# Substitutions in a nanobody against a DUF934 protein

The target is a DUF934 domain-containing protein from Gammaproteobacteria.

Target sequence: MQRIIKDRQVVDDRWHLLPKDATLESVPNSDDVIIPLALWLEHGPALRGRDGGLGVWLDADEEPESIAGDLDRFQVVAVNFPAFTDGRGFSSARLLRERYGYKGGIRA

Starting nanobody, numbered sequentially along the chain: QVQLQESGGGLVQPGGSLRLSCAASGSLSSINVMGWYRQTPGNQRELVATINSGGSTYYADSLKGRFTISRENAENTVYLQMNSLKPEDTAIYYCKYRQFLGGGSSEEYWGQGTQVTVSS

Modelled complex:
């Protein structure tokens, strides 16, 4: 069961967040997964054509421009929101929406 | 650990073209993002274009398709082809290099900047 909120989507109950050191071999073929940025940058082409949904997560020091050209590949982008005390995560969500026009879900 | 060398700036007439180059050297990771930023006096640096190690590119909307970022597959050199240059493109252009190390850490490096001046 899936909820979609226009302009902003948070889908915590269905997404499997993979650890920061996840390898390509650990990515399930059909599950909805949120992968670390480094895995996308290293193995993005190999993840094309999966049946499951794909998201990416950005750590506190990782910037949205690293994937700005890939945003149409992700149904969700997770950002590190210690950001209401750390500015960067909040700035990343704002940049995704306002600078880069990202329309998918943003998860904290 | 990583050094960036920018080149290709200079003085050009409106409507002209320039090609900027940025070569990364040192202890390089194959997982990286390279990009160009520009800055005018009294303003913050603004993103111009990025290219990641997966080959995906992004351009700031203000460029209106006049600039192209590319990289040589066998080298860690990124280029910015700038066409149809306008006086408002006058700025210092900086190369940025971010690389990702094992264990989730990353490092960011900036070049020294190269001046681009568009003037009649």

All structures and outcomes here were computed, and none was measured.

## Round 1: Y58L

Y58L was predicted to reduce affinity sharply. In the starting design, our first incumbent, Y58 of the binder's CDR2 lay against target A68 and Y100. With leucine, no reliable complex emerged, suggesting that this patch needs a broad aromatic face.

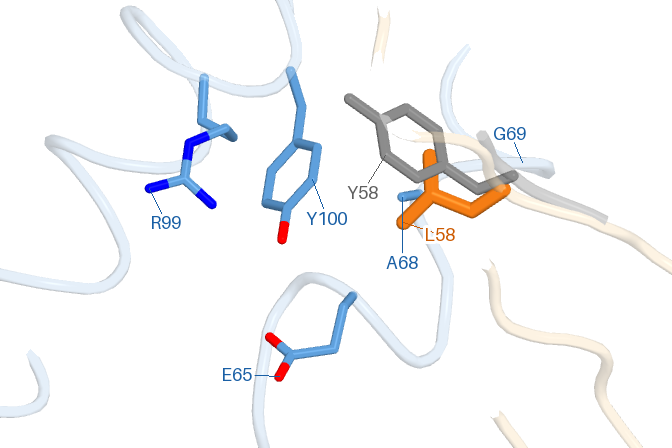
Y58L overlaid on the incumbent's pose near target A68 and Y100, with the old side chain gray, the new one orange and target residues blue. Throughout, dashed lines are the polar contacts of just the one model drawn; the description keeps to bonds found in a majority of the models.

## Round 2: N52R

In a word, the prediction for N52R was worse, and by a wide margin. This CDR2 asparagine had touched target L41 and hydrogen-bonded to D70 and the S66 backbone. The variant could not be placed confidently. Arginine could in principle pair with D70, but was probably too long to preserve those close bonds.

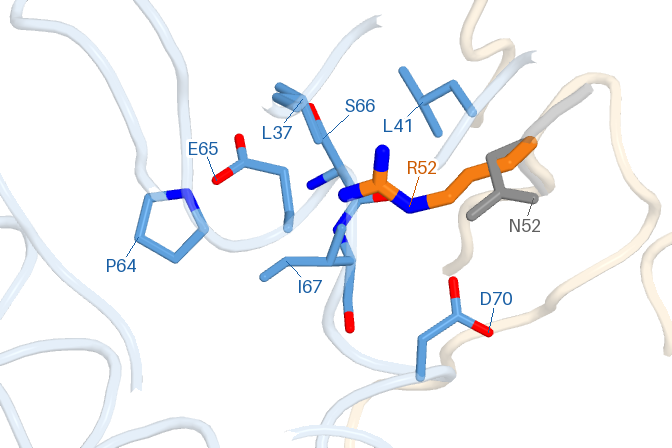
N52R overlaid on the incumbent's pose near target L41, S66 and D70.

## Round 3: K96N and G104R

Between the incumbent and the K96N/G104R variant, the incumbent was by far the better predicted binder. In CDR3, K96 had formed salt bridges with target E63 and E65, while the G104 backbone hydrogen-bonded to target K20. The variant's pose was uncertain. Losing lysine's charge was a plausible cause, though the paired substitutions could not be separated.

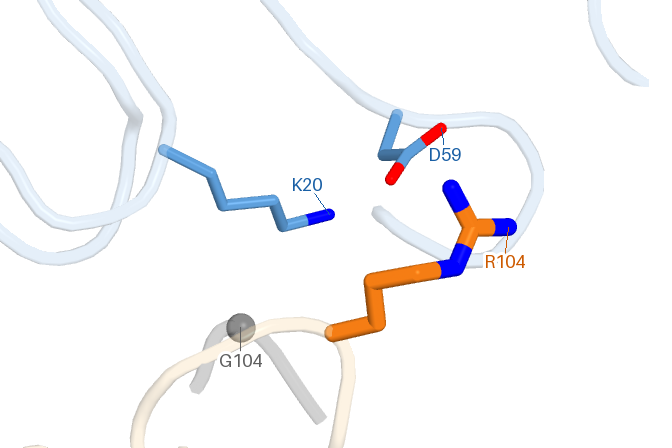
G104R overlaid on the incumbent's pose near target K20 and D59.

## Round 4: T50L and F100W

Given T50L and F100W, the binder was expected to bind much less well. T50 in CDR2 had touched target E65 and hydrogen-bonded to its backbone; F100 in CDR3 had nestled against target L37, A38, L41 and E62. No dependable pose remained. Leucine lacks threonine's hydroxyl and tryptophan needs more room than phenylalanine, so either could have been responsible.

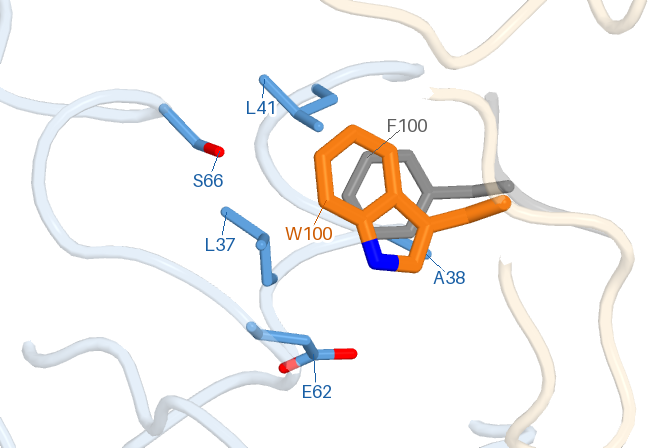
F100W overlaid on the incumbent's pose near target L37, A38, L41 and E62.

## Round 5: K96Y

K96Y greatly decreased the binder's predicted affinity and left its position unresolved. Tyrosine could not reproduce lysine's salt bridges to target E63 and E65. Because it came alone, this substitution strengthened the case for a positive charge here.

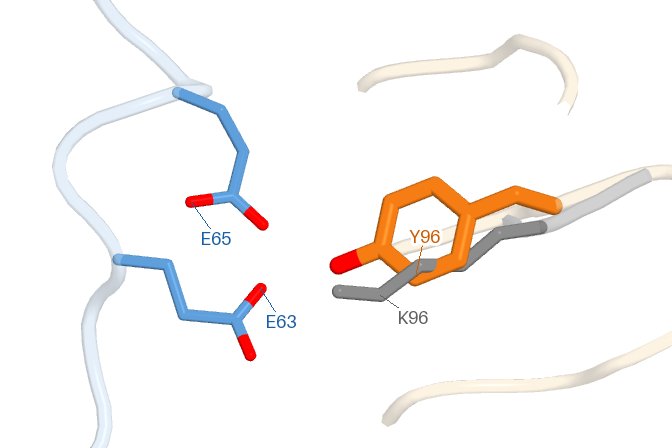
K96Y overlaid on the incumbent's pose near target E63 and E65.

## Round 6: E108N

I read E108N as a large loss for predicted binding. E108 in CDR3 had sat close to the like-charged target E63, so neutralizing it might have relieved repulsion. Yet no convincing complex formed, a result the contacts did not explain.

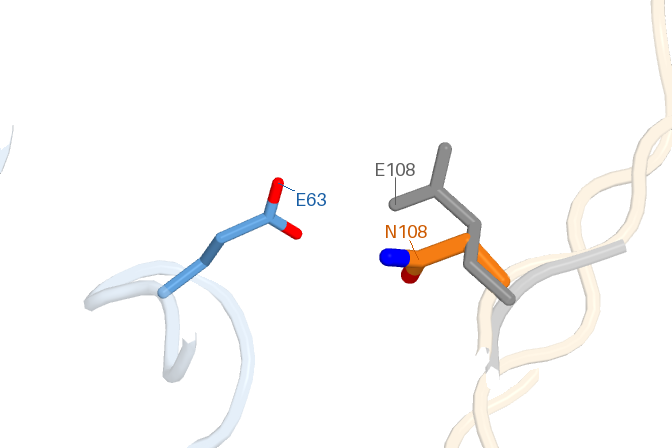
E108N overlaid on the incumbent's pose near target E63.

## Round 7: V33F

V33F was a strongly affinity-reducing change in the modelled complex. The compact CDR1 valine had rested against target L41 and S66, whereas the variant found no trustworthy pose. The ring was probably too bulky for that space.

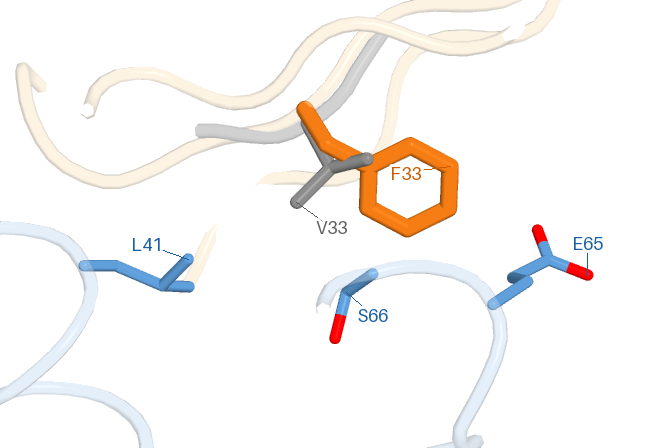
V33F near target L41, E65 and S66.

## Round 8: T50Y and S106Y

My verdict on the prediction for T50Y with S106Y: much worse. Binder T50 had bonded to the target E65 backbone, while S106 in CDR3 only grazed target D61. With both tyrosines, the binder's placement was uncertain. Crowding at either site could have been the cause.

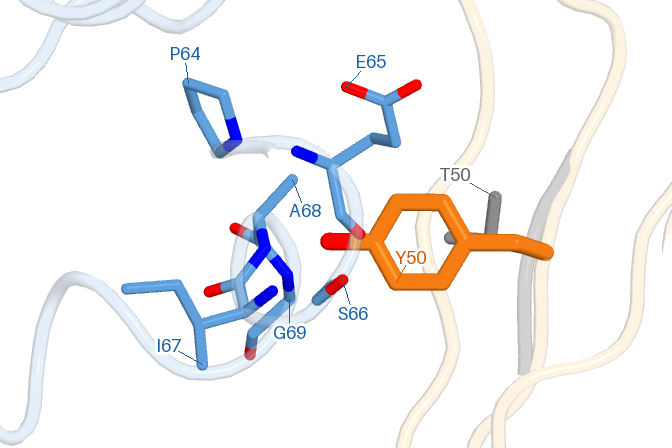
T50Y overlaid on the incumbent's pose near target E65, S66 and A68.

## Round 9: Y58F

Set against the Y58F variant, the incumbent was the better predicted binder. Phenylalanine kept tyrosine's contacts with target A68 and Y100, and the loss was smaller than with leucine. The ring therefore seemed to do much of the work. The hydroxyl apparently helped too, although the contacts did not show how.

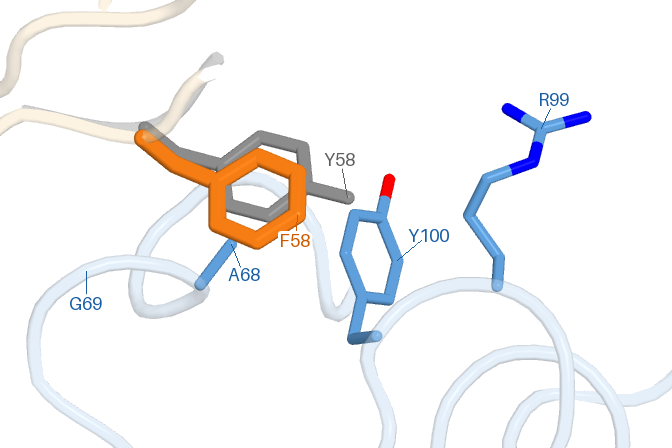
Y58F near target A68 and Y100.

## Round 10: G104R and S105R

With G104R and S105R, the binder was predicted to bind better, and this variant became the incumbent. Position 104 traded its backbone hydrogen bond to target K20 for a glancing contact. Position 105, previously without a steady partner, now lay against target D61 and formed a salt bridge with it. Binder S106 also gained hydrogen bonding to D61.

Extra positive charge plausibly suited this acidic loop, though neither arginine was tested alone. The result also pointed toward K96N as the problem in round 3.

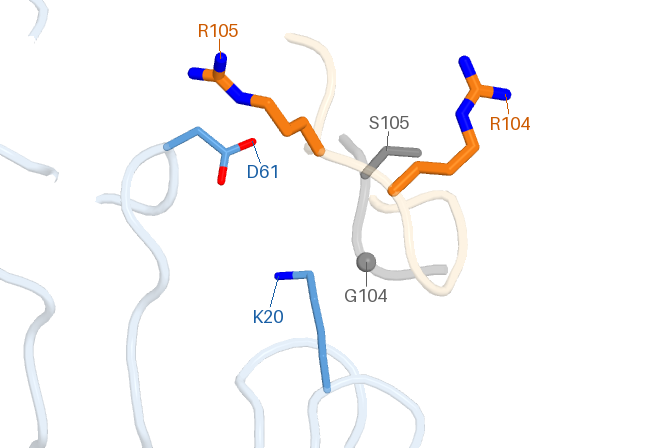
G104R and S105R near target K20 and D61.

## Round 11: T50S

T50S lowered predicted affinity steeply. In the new incumbent, T50 only brushed target E65; serine did the same, and binder framework residue L47 gained contact with E65. These contacts did not explain the loss. Threonine's methyl group may have helped maintain the binder's local shape.

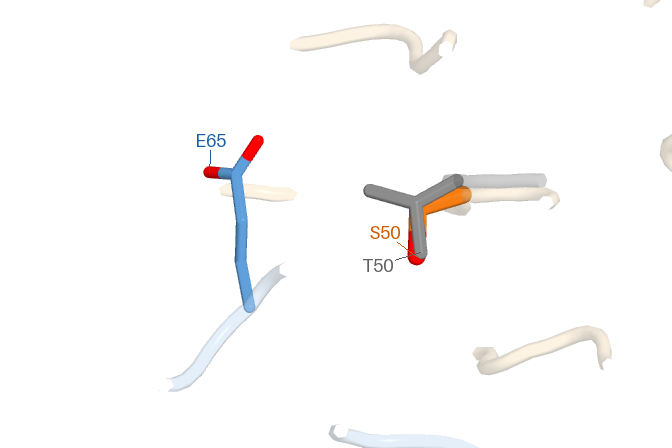
T50S near target E65.

## Round 12: Y58V and R104Q

I took Y58V with R104Q to be a heavy loss for modelled binding. The substitutions removed the ring facing target A68 and Y100 and the arginine skimming target K20, leaving no reliable pose. Round 1 made the missing ring the likelier cause, without clearing R104Q.

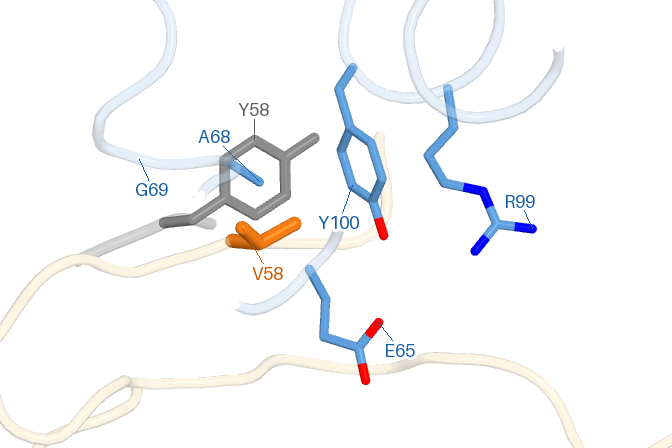
Y58V near target A68 and Y100.

## Round 13: K96R and R105L

K96R with R105L was computed to be an affinity-reducing pair. R96 preserved the salt bridges to target E63 and E65, but L105 lost arginine's hold on target D61. Binder V33 also lost contact with target L41, and binder E108 no longer sat near E63. The missing D61 bridge offered one explanation; a shift caused by the larger R96 offered another.

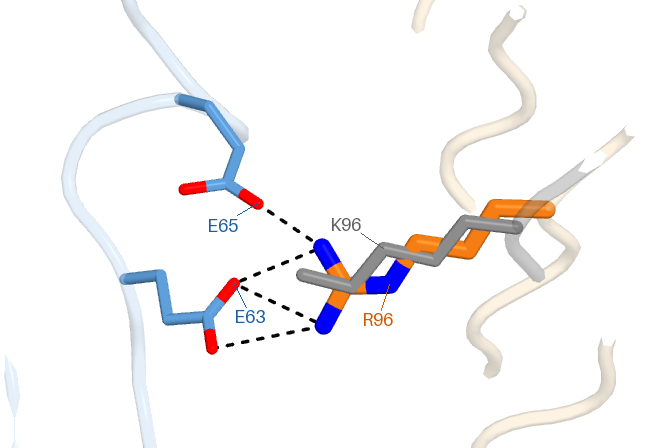
K96R near target E63 and E65.

## Round 14: V33A and F100P

Summed up, the prediction for V33A with F100P was far worse. Binder V33 had met target L41 and S66, and binder F100 had covered L37, L41 and E62. The variant had no settled placement. Both substitutions removed hydrophobic bulk around L41, and proline may also have distorted CDR3.

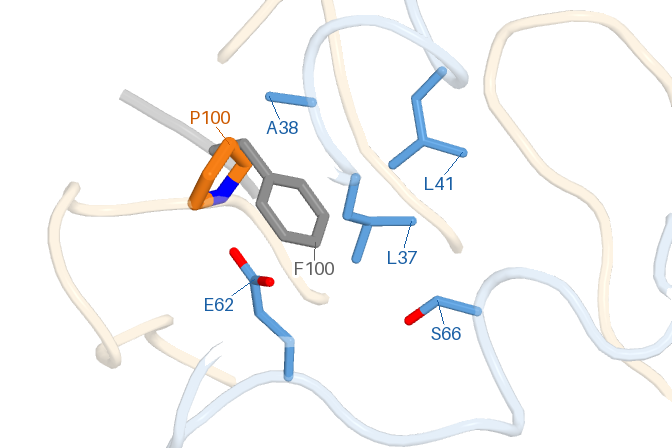
F100P overlaid on the incumbent's pose near target L37, L41 and E62.

## Round 15: Y58F and S106R

Of the incumbent and the Y58F/S106R variant, the prediction strongly favored the incumbent. Binder Y58 had lain against target A68 and Y100, and S106 had hydrogen-bonded to target D61 through backbone and side chain. The variant yielded no credible pose. Y58F alone had been less damaging in the starting design, so S106R probably added to the harm despite its complementary charge.

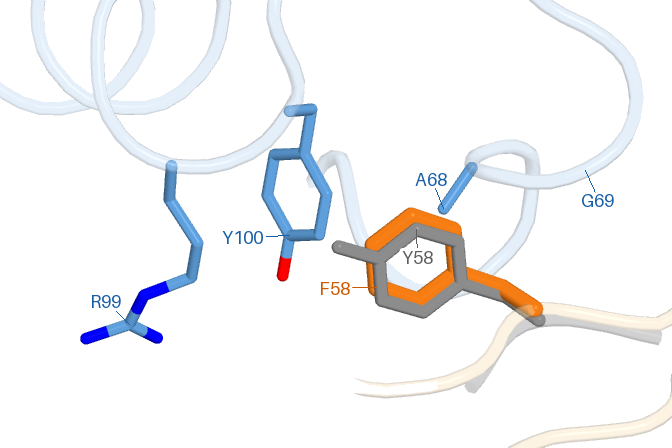
Y58F near target A68, G69 and Y100.

## Round 16: G54A

Given G54A, the binder was expected to bind better, and the substitution was carried forward. The CDR2 glycine had scarcely reached target L41. Alanine lay against target W40 and made a backbone-to-backbone hydrogen bond with L41. Binder S56 also gained contact with target G69, and binder R104 settled against K20. The methyl group probably filled a small hydrophobic gap while steadying the loop.

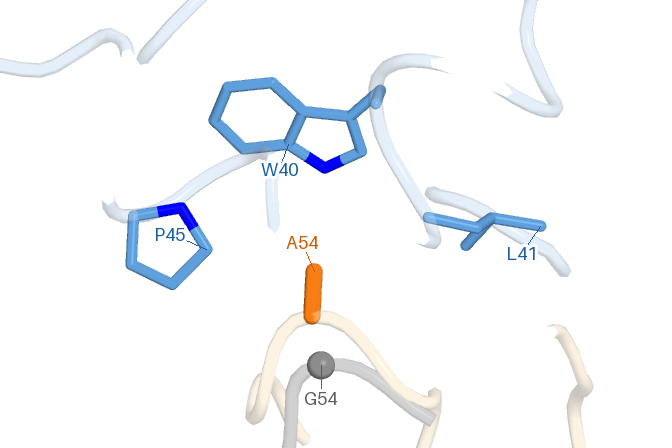
G54A near target W40, L41 and P45.

## Round 17: S53M

S53M cut predicted affinity substantially. The CDR2 serine had hydrogen-bonded to the target L41 backbone, whereas methionine made only faint contact with L41. Binder A54, F100 and R104 lost their packing against target W40, A38 and K20, respectively. New contacts from binder R98 to E63 and S106 to D61 did not compensate. A small hydrogen-bond donor seemed better suited here.

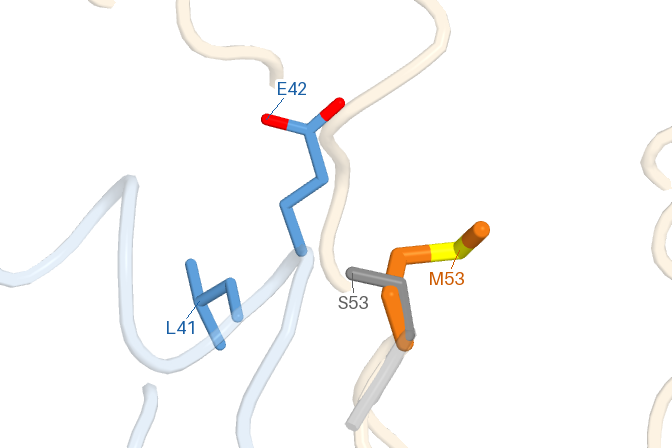
S53M near target L41 and E42.

## What this target wants from a binder

The best design carried G54A, G104R and S105R. It was predicted to bind far better than the start, with moderate confidence in its interface.

Final sequence: QVQLQESGGGLVQPGGSLRLSCAASGSLSSINVMGWYRQTPGNQRELVATINSAGSTYYADSLKGRFTISRENAENTVYLQMNSLKPEDTAIYYCKYRQFLGGRRSEEYWGQGTQVTVSS

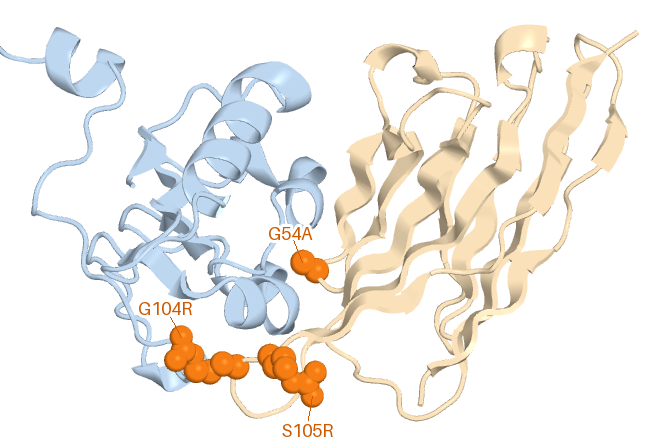
The final complex, with the target pale blue, the binder pale orange and side chains differing from the start as orange spheres.

Around target L41, the predictions favored closely fitted hydrophobic side chains: binder I31, V33 and F100, with A54 reaching target W40. They also favored compact hydrogen-bonding residues, with binder N52 and S56 meeting target D70, and S53 meeting the L41 backbone. Against target A68 and Y100, tyrosine was the preferred residue at binder position 58.

The target's acidic E63 and E65 were met by positive charge from binder K96 and R98, with framework Y37 hydrogen-bonding to E65. The arginine pair at binder positions 104 and 105 was favored too, although the R105 bridge to target D61 did not persist in the final model.

The predictions argued against bulky replacements at binder positions 33, 52 and 53, and against losing the ring at 58 or the charge at 96. They also favored leaving binder T50 and E108 alone, even though their contacts gave little hint of their importance.